Designing a helical minibinder against an aphid MULE transposase domain

The surface the binder covers is a largely greasy face of the target, made of strands and the loops that join them, with a few polar groups and stretches of backbone along its edges. The target is a MULE transposase domain-containing protein from Macrosiphini, and the binder is a 91-residue helical minibinder.

Target sequence: MYPWSTAEKIMRYARKISLPELPNSLEALALLFDNGELNRFACAQTTFYRGCVQDDQGHYNIIFGCPELIQSVVEAEVDELHVDGTFKVVPTGINAKQLLVLHCMIQNYSIPVCYVLMQSKRRPSYECVIRYIRQNMLQNLNITRIITDYESALKDTLLSHFPQARAVGCWFHHNQASLKYIYL

Starting binder sequence: GVEEVLDELSEILKNGESAEDYMKIAASGLLYIIKYHPEGDEKAFEIGVQIIKKFFPDYVNKERYEKALKEKDAKAFLNMLFLIMLYFMNQ

Backbone model:
């Protein structure tokens, strides 16, 4: 039996602490800093910034996440992970490729537990990032199902670091891709 | 130099001031602060801090900014820049 009250508590908590409400202006964002609503990113004992890992190619990856949210997800025994990359950024003077977001899935809702600003979308970066996350953030989850896009480097890396997991939800998302190829 | 980098970032805004352009500038600040923490690149720290001052002055909890600057609190600046980046990403 799936505990609705536990899932609802986690989703309310995740909405409250994982991202600030999106203010309409930079002044409103500054007020979030002023009134202490962002203090939960500091988590009294820790910060939202978790660490920086550099891959063998010299590319940096900056990792963020809230330990209290992750602990709540662990206590709910979440076993399904969704990983997605959201944008590319290539400004002069830096090389930032994407923001990677790891979601813990509960009752078809995705709870963002980890954000990574990545300089590279290549396997060495995925390896060092996923290793760090598995060892330092999600070590207490027993992930048995992973939903991700068809990018081989990311998928292979996730499955290698979560050895009890298999790619799922891919039949729905994967079937849409397969139907794309088969539909002709 | 610091001014040279800031001028280059200002060129991103020359043809408009889209949310994507500001997101790129905030992401640049994040990566410059990372060269200071943990690598100790003091010039990169100055660039990252000046990116906030030049492009995002309306984030002004001035007291929090000045405290982080006095303490060279790289983690505080990473939090600030990340939230700025997320704000513009969701515009």

Every structure here is a prediction, and every verdict on binding is drawn from such predictions; nothing was measured at the bench.

In the modelled starting complex, two binder helices do most of the work. On helix 2, Met23 meets target Phe87, Leu30 meets Leu117, Leu31 reaches Ile62, Ile94, Ala96 and Gln119, and Ile34 touches Tyr49, Cys52, Tyr60 and Ile62. On helix 5, Lys75 and Leu78 lie against target Tyr49, Asn79 hydrogen-bonds to that tyrosine's backbone, and Phe82 meets Phe48, Phe64, Leu99 and Tyr115. Each design below is built on the best design so far, which at the outset is this one.

1. The first design carries D58M/N79I. Binder Asp58, in a loop, has no steady partner on the target, while Asn79 on helix 5 holds the backbone of target Tyr49 through its side chain. Our model estimates that D58M/N79I greatly diminishes binding, so the starting design stays in place. The binder no longer settles in a definite position, leaving no new contacts to read. Isoleucine's side chain cannot hydrogen-bond, which may be part of the problem, though the two substitutions are not separated.

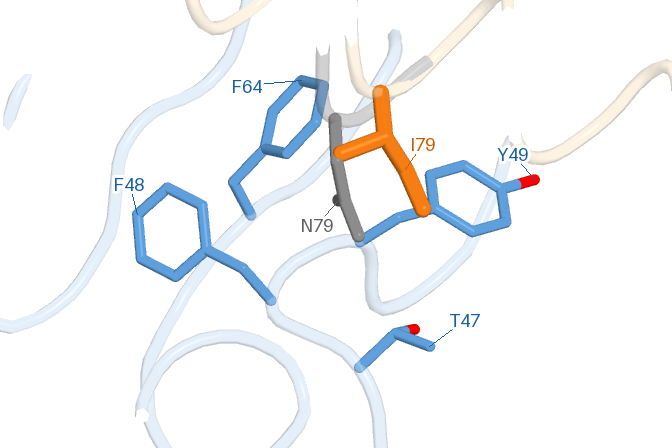
Close-up of N79I laid onto the earlier design's pose, with the old side chain gray, the new one orange, and target residues Thr47, Phe48, Tyr49 and Phe64 blue. Each close-up shows one of several predicted models, with close polar atoms joined by dashes; the discussion ignores those that don't recur across predictions.

2. The next design combines L30N/E39R/R64Q. Binder Leu30, on helix 2, rests against target Leu117; Glu39, near the end of the same helix, and Arg64, on helix 4, have no steady contact. The sequence containing L30N/E39R/R64Q is predicted to bind the target far more loosely, and it is set aside. The model offers no dependable placement. A polar asparagine is probably a poor partner for a leucine, but the design cannot say how much each substitution contributes.

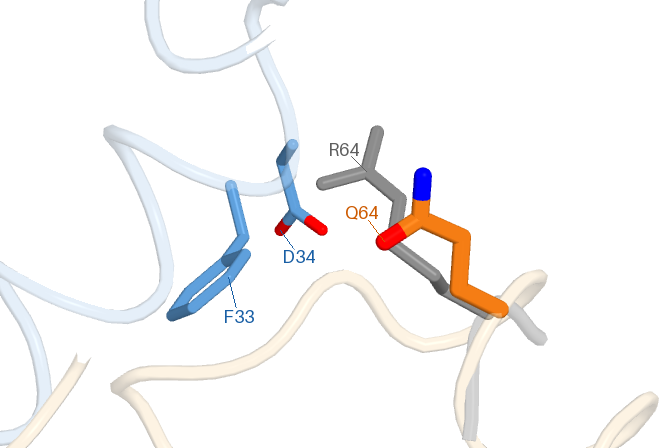
Close-up of R64Q laid onto the earlier design's pose, with target residues Phe33 and Asp34.

3. This design carries A27L/N61F/L78E. Binder Ala27, on helix 2, only grazes target Leu117; Asn61, in a loop, touches nothing steadily; Leu78, on helix 5, lies against target Tyr49. Status of A27L/N61F/L78E: predicted affinity is far below that of the best design so far, which is kept. Again the interface cannot be placed with any certainty. Putting a charge where leucine met an aromatic ring is a plausible contributor, but three substitutions arrive together and none can be singled out.

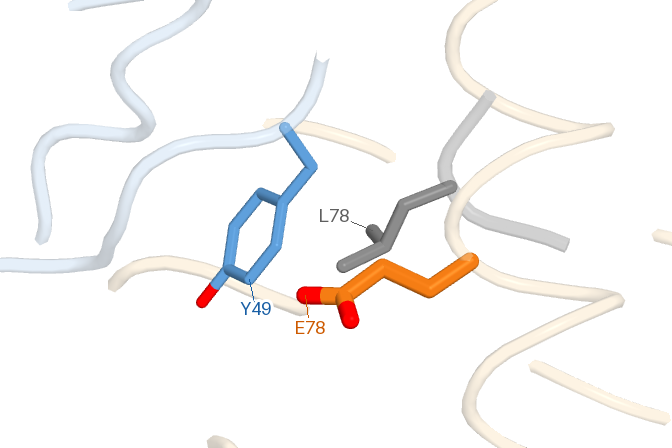
Close-up of L78E laid onto the earlier design's pose, with target residue Tyr49.

4. Here the substitutions are L30A/L78F. Binder Leu30 covers target Leu117 from helix 2, and Leu78 covers target Tyr49 from helix 5. Introducing L30A/L78F into the binder sharply lowers its predicted affinity for the target, and the starting design remains the reference. No trustworthy interface emerges. Alanine offers less greasy surface to Leu117, and phenylalanine is bulkier than leucine beside Tyr49; either change, or both, could matter.

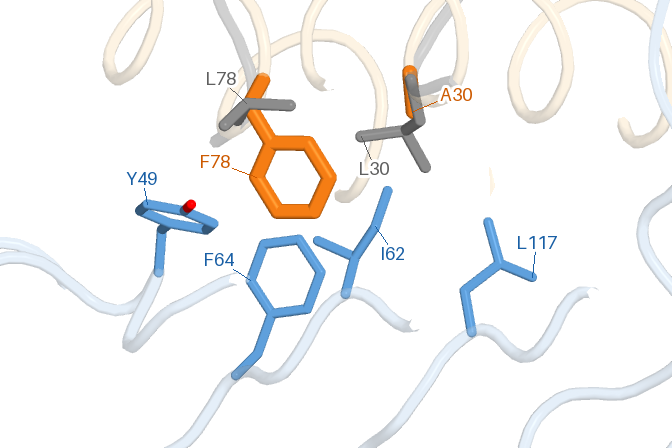
Close-up of L78F and L30A laid onto the earlier design's pose, with target residues Tyr49, Ile62, Phe64 and Leu117.

5. This design carries I34A/L83E. Binder Ile34, on helix 2, touches target Tyr49, Cys52, Tyr60 and Ile62, whereas Leu83, on helix 5, has no steady contact. Our model estimates that I34A/L83E boosts binding, and the pair is carried forward as the new best design. The binder shifts on the surface: Ala34 keeps only Ile62, Glu83 just brushes target Leu184, and binder Leu31 gains Tyr60. The smaller alanine may allow a better fit on helix 2, but L83E comes with it, so the credit stays shared.

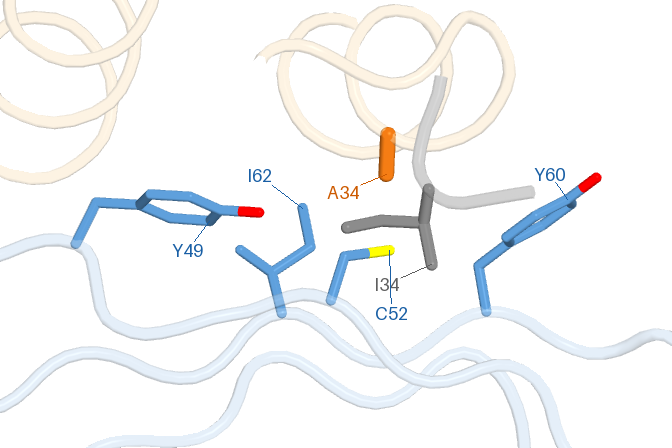
Close-up of I34A, with target residues Tyr49, Cys52, Tyr60 and Ile62.

6. A single substitution follows, N79W. Binder Asn79 now lies against target Phe48 and still hydrogen-bonds to the backbone of Tyr49. The sequence containing N79W is predicted to bind the target much more loosely, so Asn79 is retained. The binder moves, and Trp79 touches target Ala42, Ala44, Gln45 and Phe48, without the bond to Tyr49. More contact is not a better prediction here; the bulk of tryptophan and the missing hydrogen bond are the likely costs.

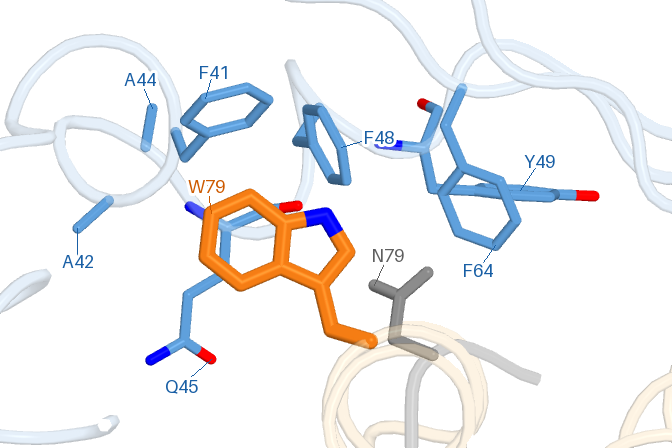
Close-up of N79W, with target residues Phe41, Ala42, Ala44, Gln45, Phe48, Tyr49 and Phe64.

7. This design pairs A34L/K75S. Binder Ala34, on helix 2, touches target Ile62, and Lys75, on helix 5, lies along target Tyr49. Status of A34L/K75S: predicted affinity falls far short of the best design so far, which is unchanged. The position of the binder becomes uncertain. Leucine restores bulk at position 34, and serine has less side chain to offer Tyr49 than lysine does; both are reasonable suspects, and the design does not choose between them.

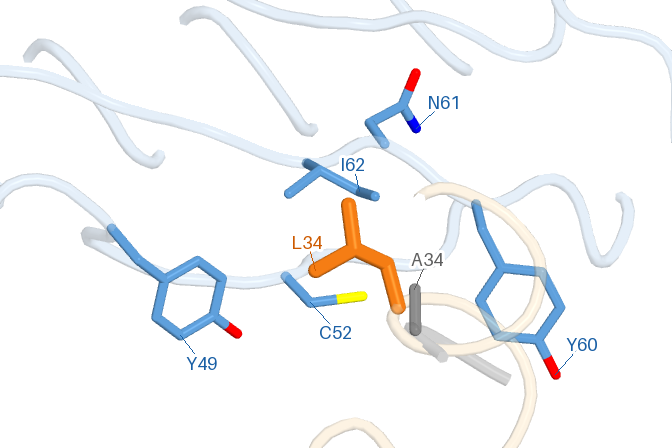
Close-up of A34L laid onto the earlier design's pose, with target residues Tyr49, Cys52, Tyr60, Asn61 and Ile62.

8. The substitutions here are L31K/D58R/N90H. Binder Leu31, in the middle of helix 2, touches target Tyr60, Ile62, Ile94, Ala96 and Leu117; loop residue Asp58 has no steady contact; Asn90, near the end of helix 5, meets target Tyr183. Introducing L31K/D58R/N90H into the binder lowers its predicted affinity for the target by a wide margin, and it is dropped. The docked arrangement is lost. A positive charge amid so many greasy neighbors is the most natural suspect, though it is not tested alone.

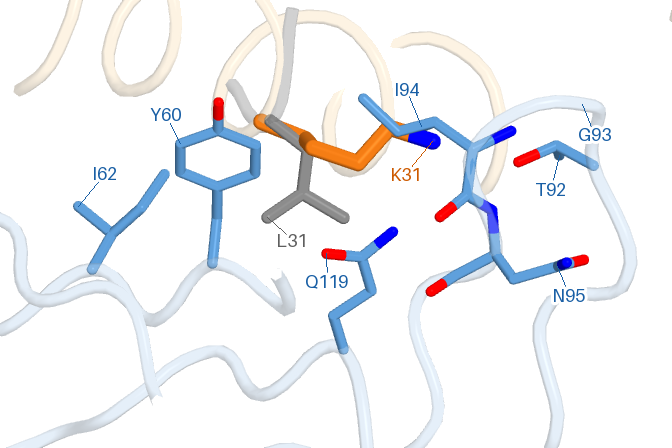
Close-up of L31K laid onto the earlier design's pose, with target residues Tyr60, Ile62, Thr92, Gly93, Ile94, Asn95 and Gln119.

9. The single substitution K24S comes next. Binder Lys24, toward the start of helix 2, lies against target Val90. Our model estimates that K24S improves binding, and Ser24 is carried forward in the new best design. The binder shifts; Ser24 still touches Val90 and now hydrogen-bonds to its backbone through the side chain. A short polar group probably suits this edge better than a long charged one.

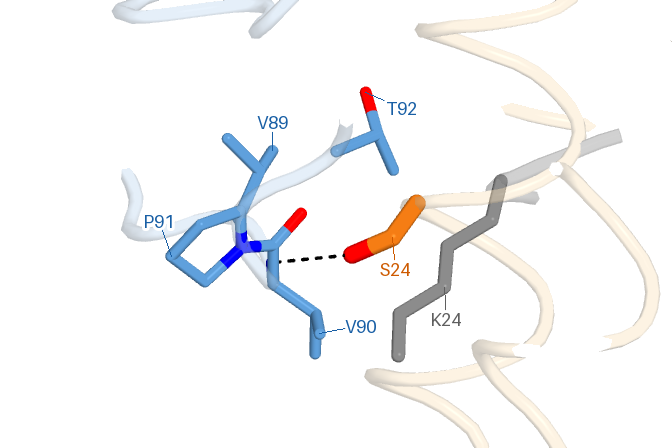
Close-up of K24S, with target residues Val89, Val90, Pro91 and Thr92.

10. This design carries Y32H alone. Binder Tyr32, on helix 2, lies against target Ile94. The sequence containing Y32H is predicted to bind the target more loosely, a plain loss rather than a collapse, and Tyr32 stays. After a shift, His32 barely reaches target Asn95. Ser24 gains Ile94, Leu31 gains Asn95 and Pro38 gains Tyr49, but Ile12 and Ser28 both let go of Thr92, the latter giving up a hydrogen bond. Histidine is smaller and more polar than tyrosine, which probably makes it a weaker partner for Ile94.

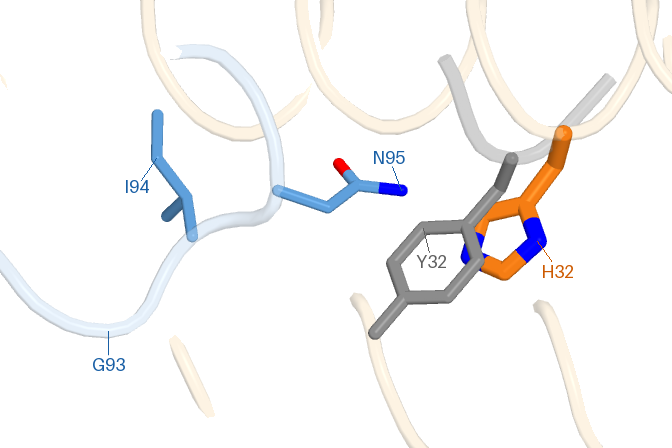
Close-up of Y32H, with target residues Gly93, Ile94 and Asn95.

11. Next is E8T, again alone. Binder Glu8, on helix 1, makes only a marginal contact with target Gly93. Status of E8T: predicted affinity is far lower than that of the best design so far, and Glu8 is kept. The model cannot place the binder reliably. So slight a contact does not explain so large a drop, and the cause remains open.

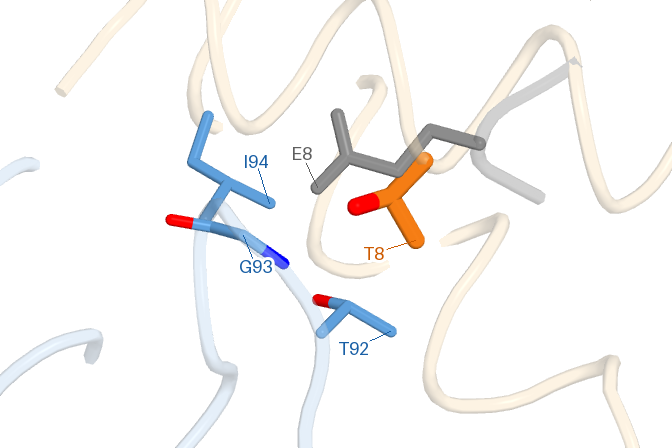
Close-up of E8T laid onto the earlier design's pose, with target residues Thr92, Gly93 and Ile94.

12. This design joins S28A/P38K/M85F. Binder Ser28, on helix 2, touches and hydrogen-bonds to target Thr92; Pro38, toward the far end of that helix, has no steady contact; Met85, on helix 5, meets target Leu99 and Leu117. Introducing S28A/P38K/M85F into the binder raises its predicted affinity for the target, and all three are carried forward. The binder shifts. Ala28 merely skims Thr92 and Ile94, while Lys38 touches Cys52 and Tyr60 and hydrogen-bonds to the Cys52 backbone, and Phe85 adds Phe87 to its two leucines. Elsewhere, Leu31 trades Tyr60 and Ile62 for Asn95, Leu78 gains Ile62, Glu39 hydrogen-bonds to Tyr60, and Ile12 leaves Thr92. The new contacts of Lys38 and Phe85 may outweigh the loss at position 28, but the gain belongs to the set.

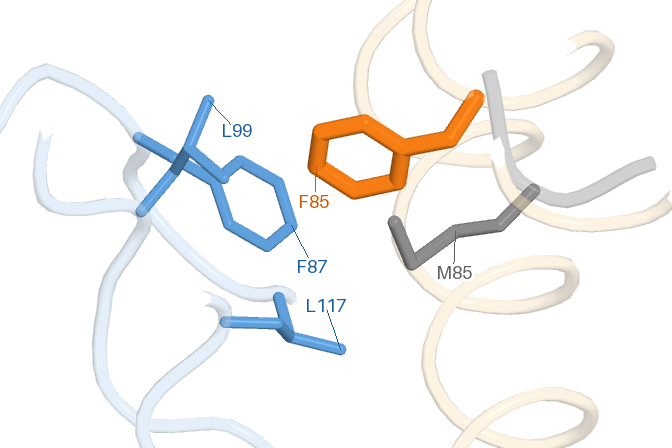
Close-up of M85F, with target residues Phe87, Leu99 and Leu117.

13. The substitutions are E20I/L31M/L78M. Binder Glu20, at the start of helix 2, grazes target Phe87; Leu31 touches Ile94, Asn95, Ala96 and Gln119; Leu78, on helix 5, touches Tyr49 and Ile62. Our model estimates that E20I/L31M/L78M severely diminishes binding, and the best design so far stands. No reliable interface is left to inspect. Methionine is also greasy, so a change in polarity does not account for this at 31 or 78; the contacts leave the cause unresolved.

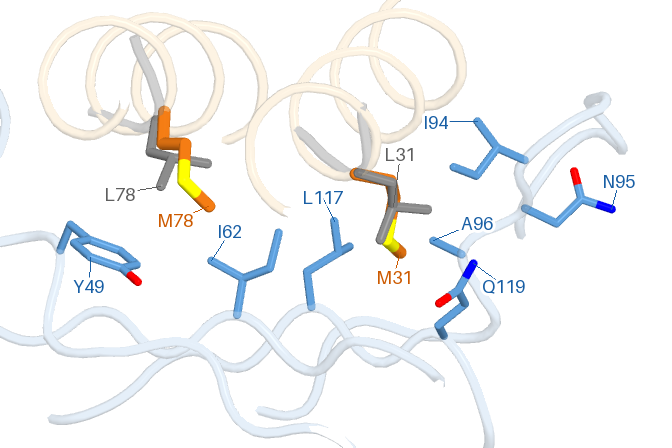
Close-up of L31M and L78M laid onto the earlier design's pose, with target residues Tyr49, Ile62, Ile94, Asn95, Ala96, Leu117 and Gln119.

14. This design carries Y32D/F85M. Binder Tyr32 lies against target Ile94, and Phe85 touches Phe87, Leu99 and Leu117. The sequence containing Y32D/F85M is predicted to bind the target with about the same tightness, so the best design so far is kept. The binder shifts: Asp32 has no steady partner and Met85 keeps only Leu99. Leu31 loses Ile94, and the hydrogen bonds from His37 to Tyr49 and from Lys38 to the Cys52 backbone disappear, while Leu9 and Ile12 pick up Ile94 and Ile12 also meets Pro91. These helix 1 contacts may compensate for the losses.

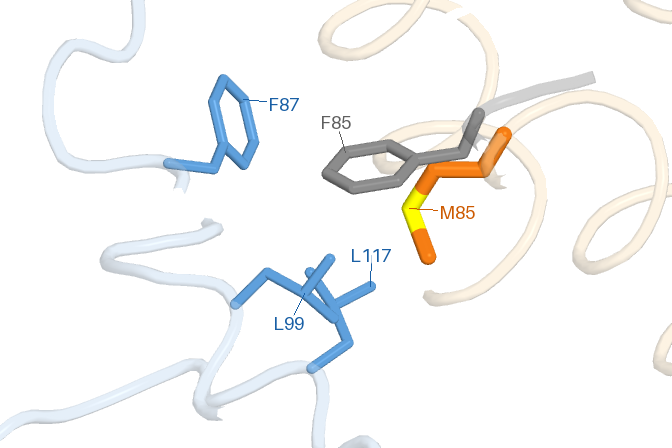
Close-up of F85M, with target residues Phe87, Leu99 and Leu117.

15. The single substitution here is D21E. Binder Asp21, near the start of helix 2, barely meets target Val90. Status of D21E: predicted affinity is essentially retained from the best design so far, which is not replaced. Glu21 rests more fully on Val90, and Ile12 touches Thr92. The charge is unchanged and the side chain only slightly longer, in keeping with so small an effect.

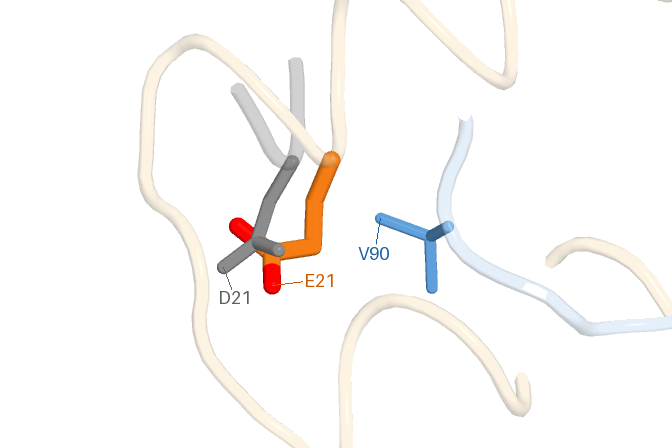
Close-up of D21E, with target residue Val90.

The overall best is therefore the design from paragraph 12, which carries I34A, L83E, K24S, S28A, P38K and M85F and is predicted to bind far better than the start.

Final binder sequence: GVEEVLDELSEILKNGESAEDYMSIAAAGLLYIAKYHKEGDEKAFEIGVQIIKKFFPDYVNKERYEKALKEKDAKAFLNMLFEIFLYFMNQ

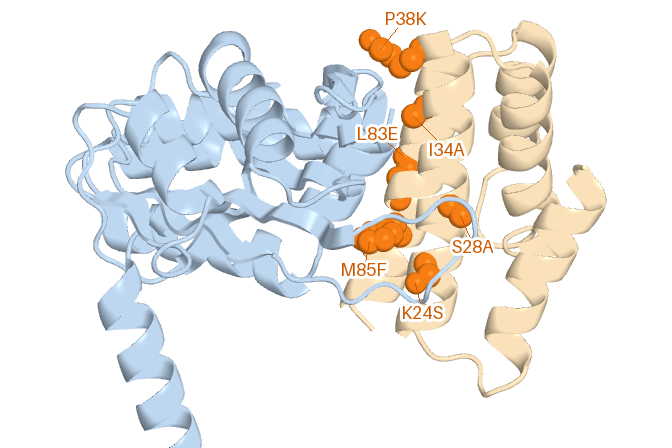
The whole final complex, with the target pale blue, the binder pale orange, and the side chains that differ from the start shown as orange spheres.

What this target wants from a binder

The predictions favor two helices that present greasy side chains to the target's strands and polar ones to its edges. On helix 2, leucine at 30 and 31 faces Leu117 and the Ile94 to Ala96 stretch; every replacement tried there did badly, though always in company. Position 34 seems to favor small alanine over isoleucine or leucine, again without an isolated test. Serine at 24 has clearer support, having been tested alone, and suits the Val90 backbone. Tyrosine at 32 is favored over histidine, yet aspartate was tolerated alongside F85M, so that preference is not absolute. Lysine at 38 offers a bond to the Cys52 backbone, as part of a successful set.

On helix 5, asparagine at 79 looks hard to replace: it bonds to the Tyr49 backbone, and tryptophan alone was costly. Leucine at 78 beside Tyr49 is favored over glutamate, phenylalanine and methionine, each tried only in combination. Phenylalanine or methionine may serve at 85. Phe82 meets a largely aromatic and greasy patch but was never varied. On helix 1, Glu8 is best left alone, for reasons the contacts do not show. What the predictions advise against is charge in the greasy center, extra bulk at 34 or 79, and judging a substitution by how many residues it touches.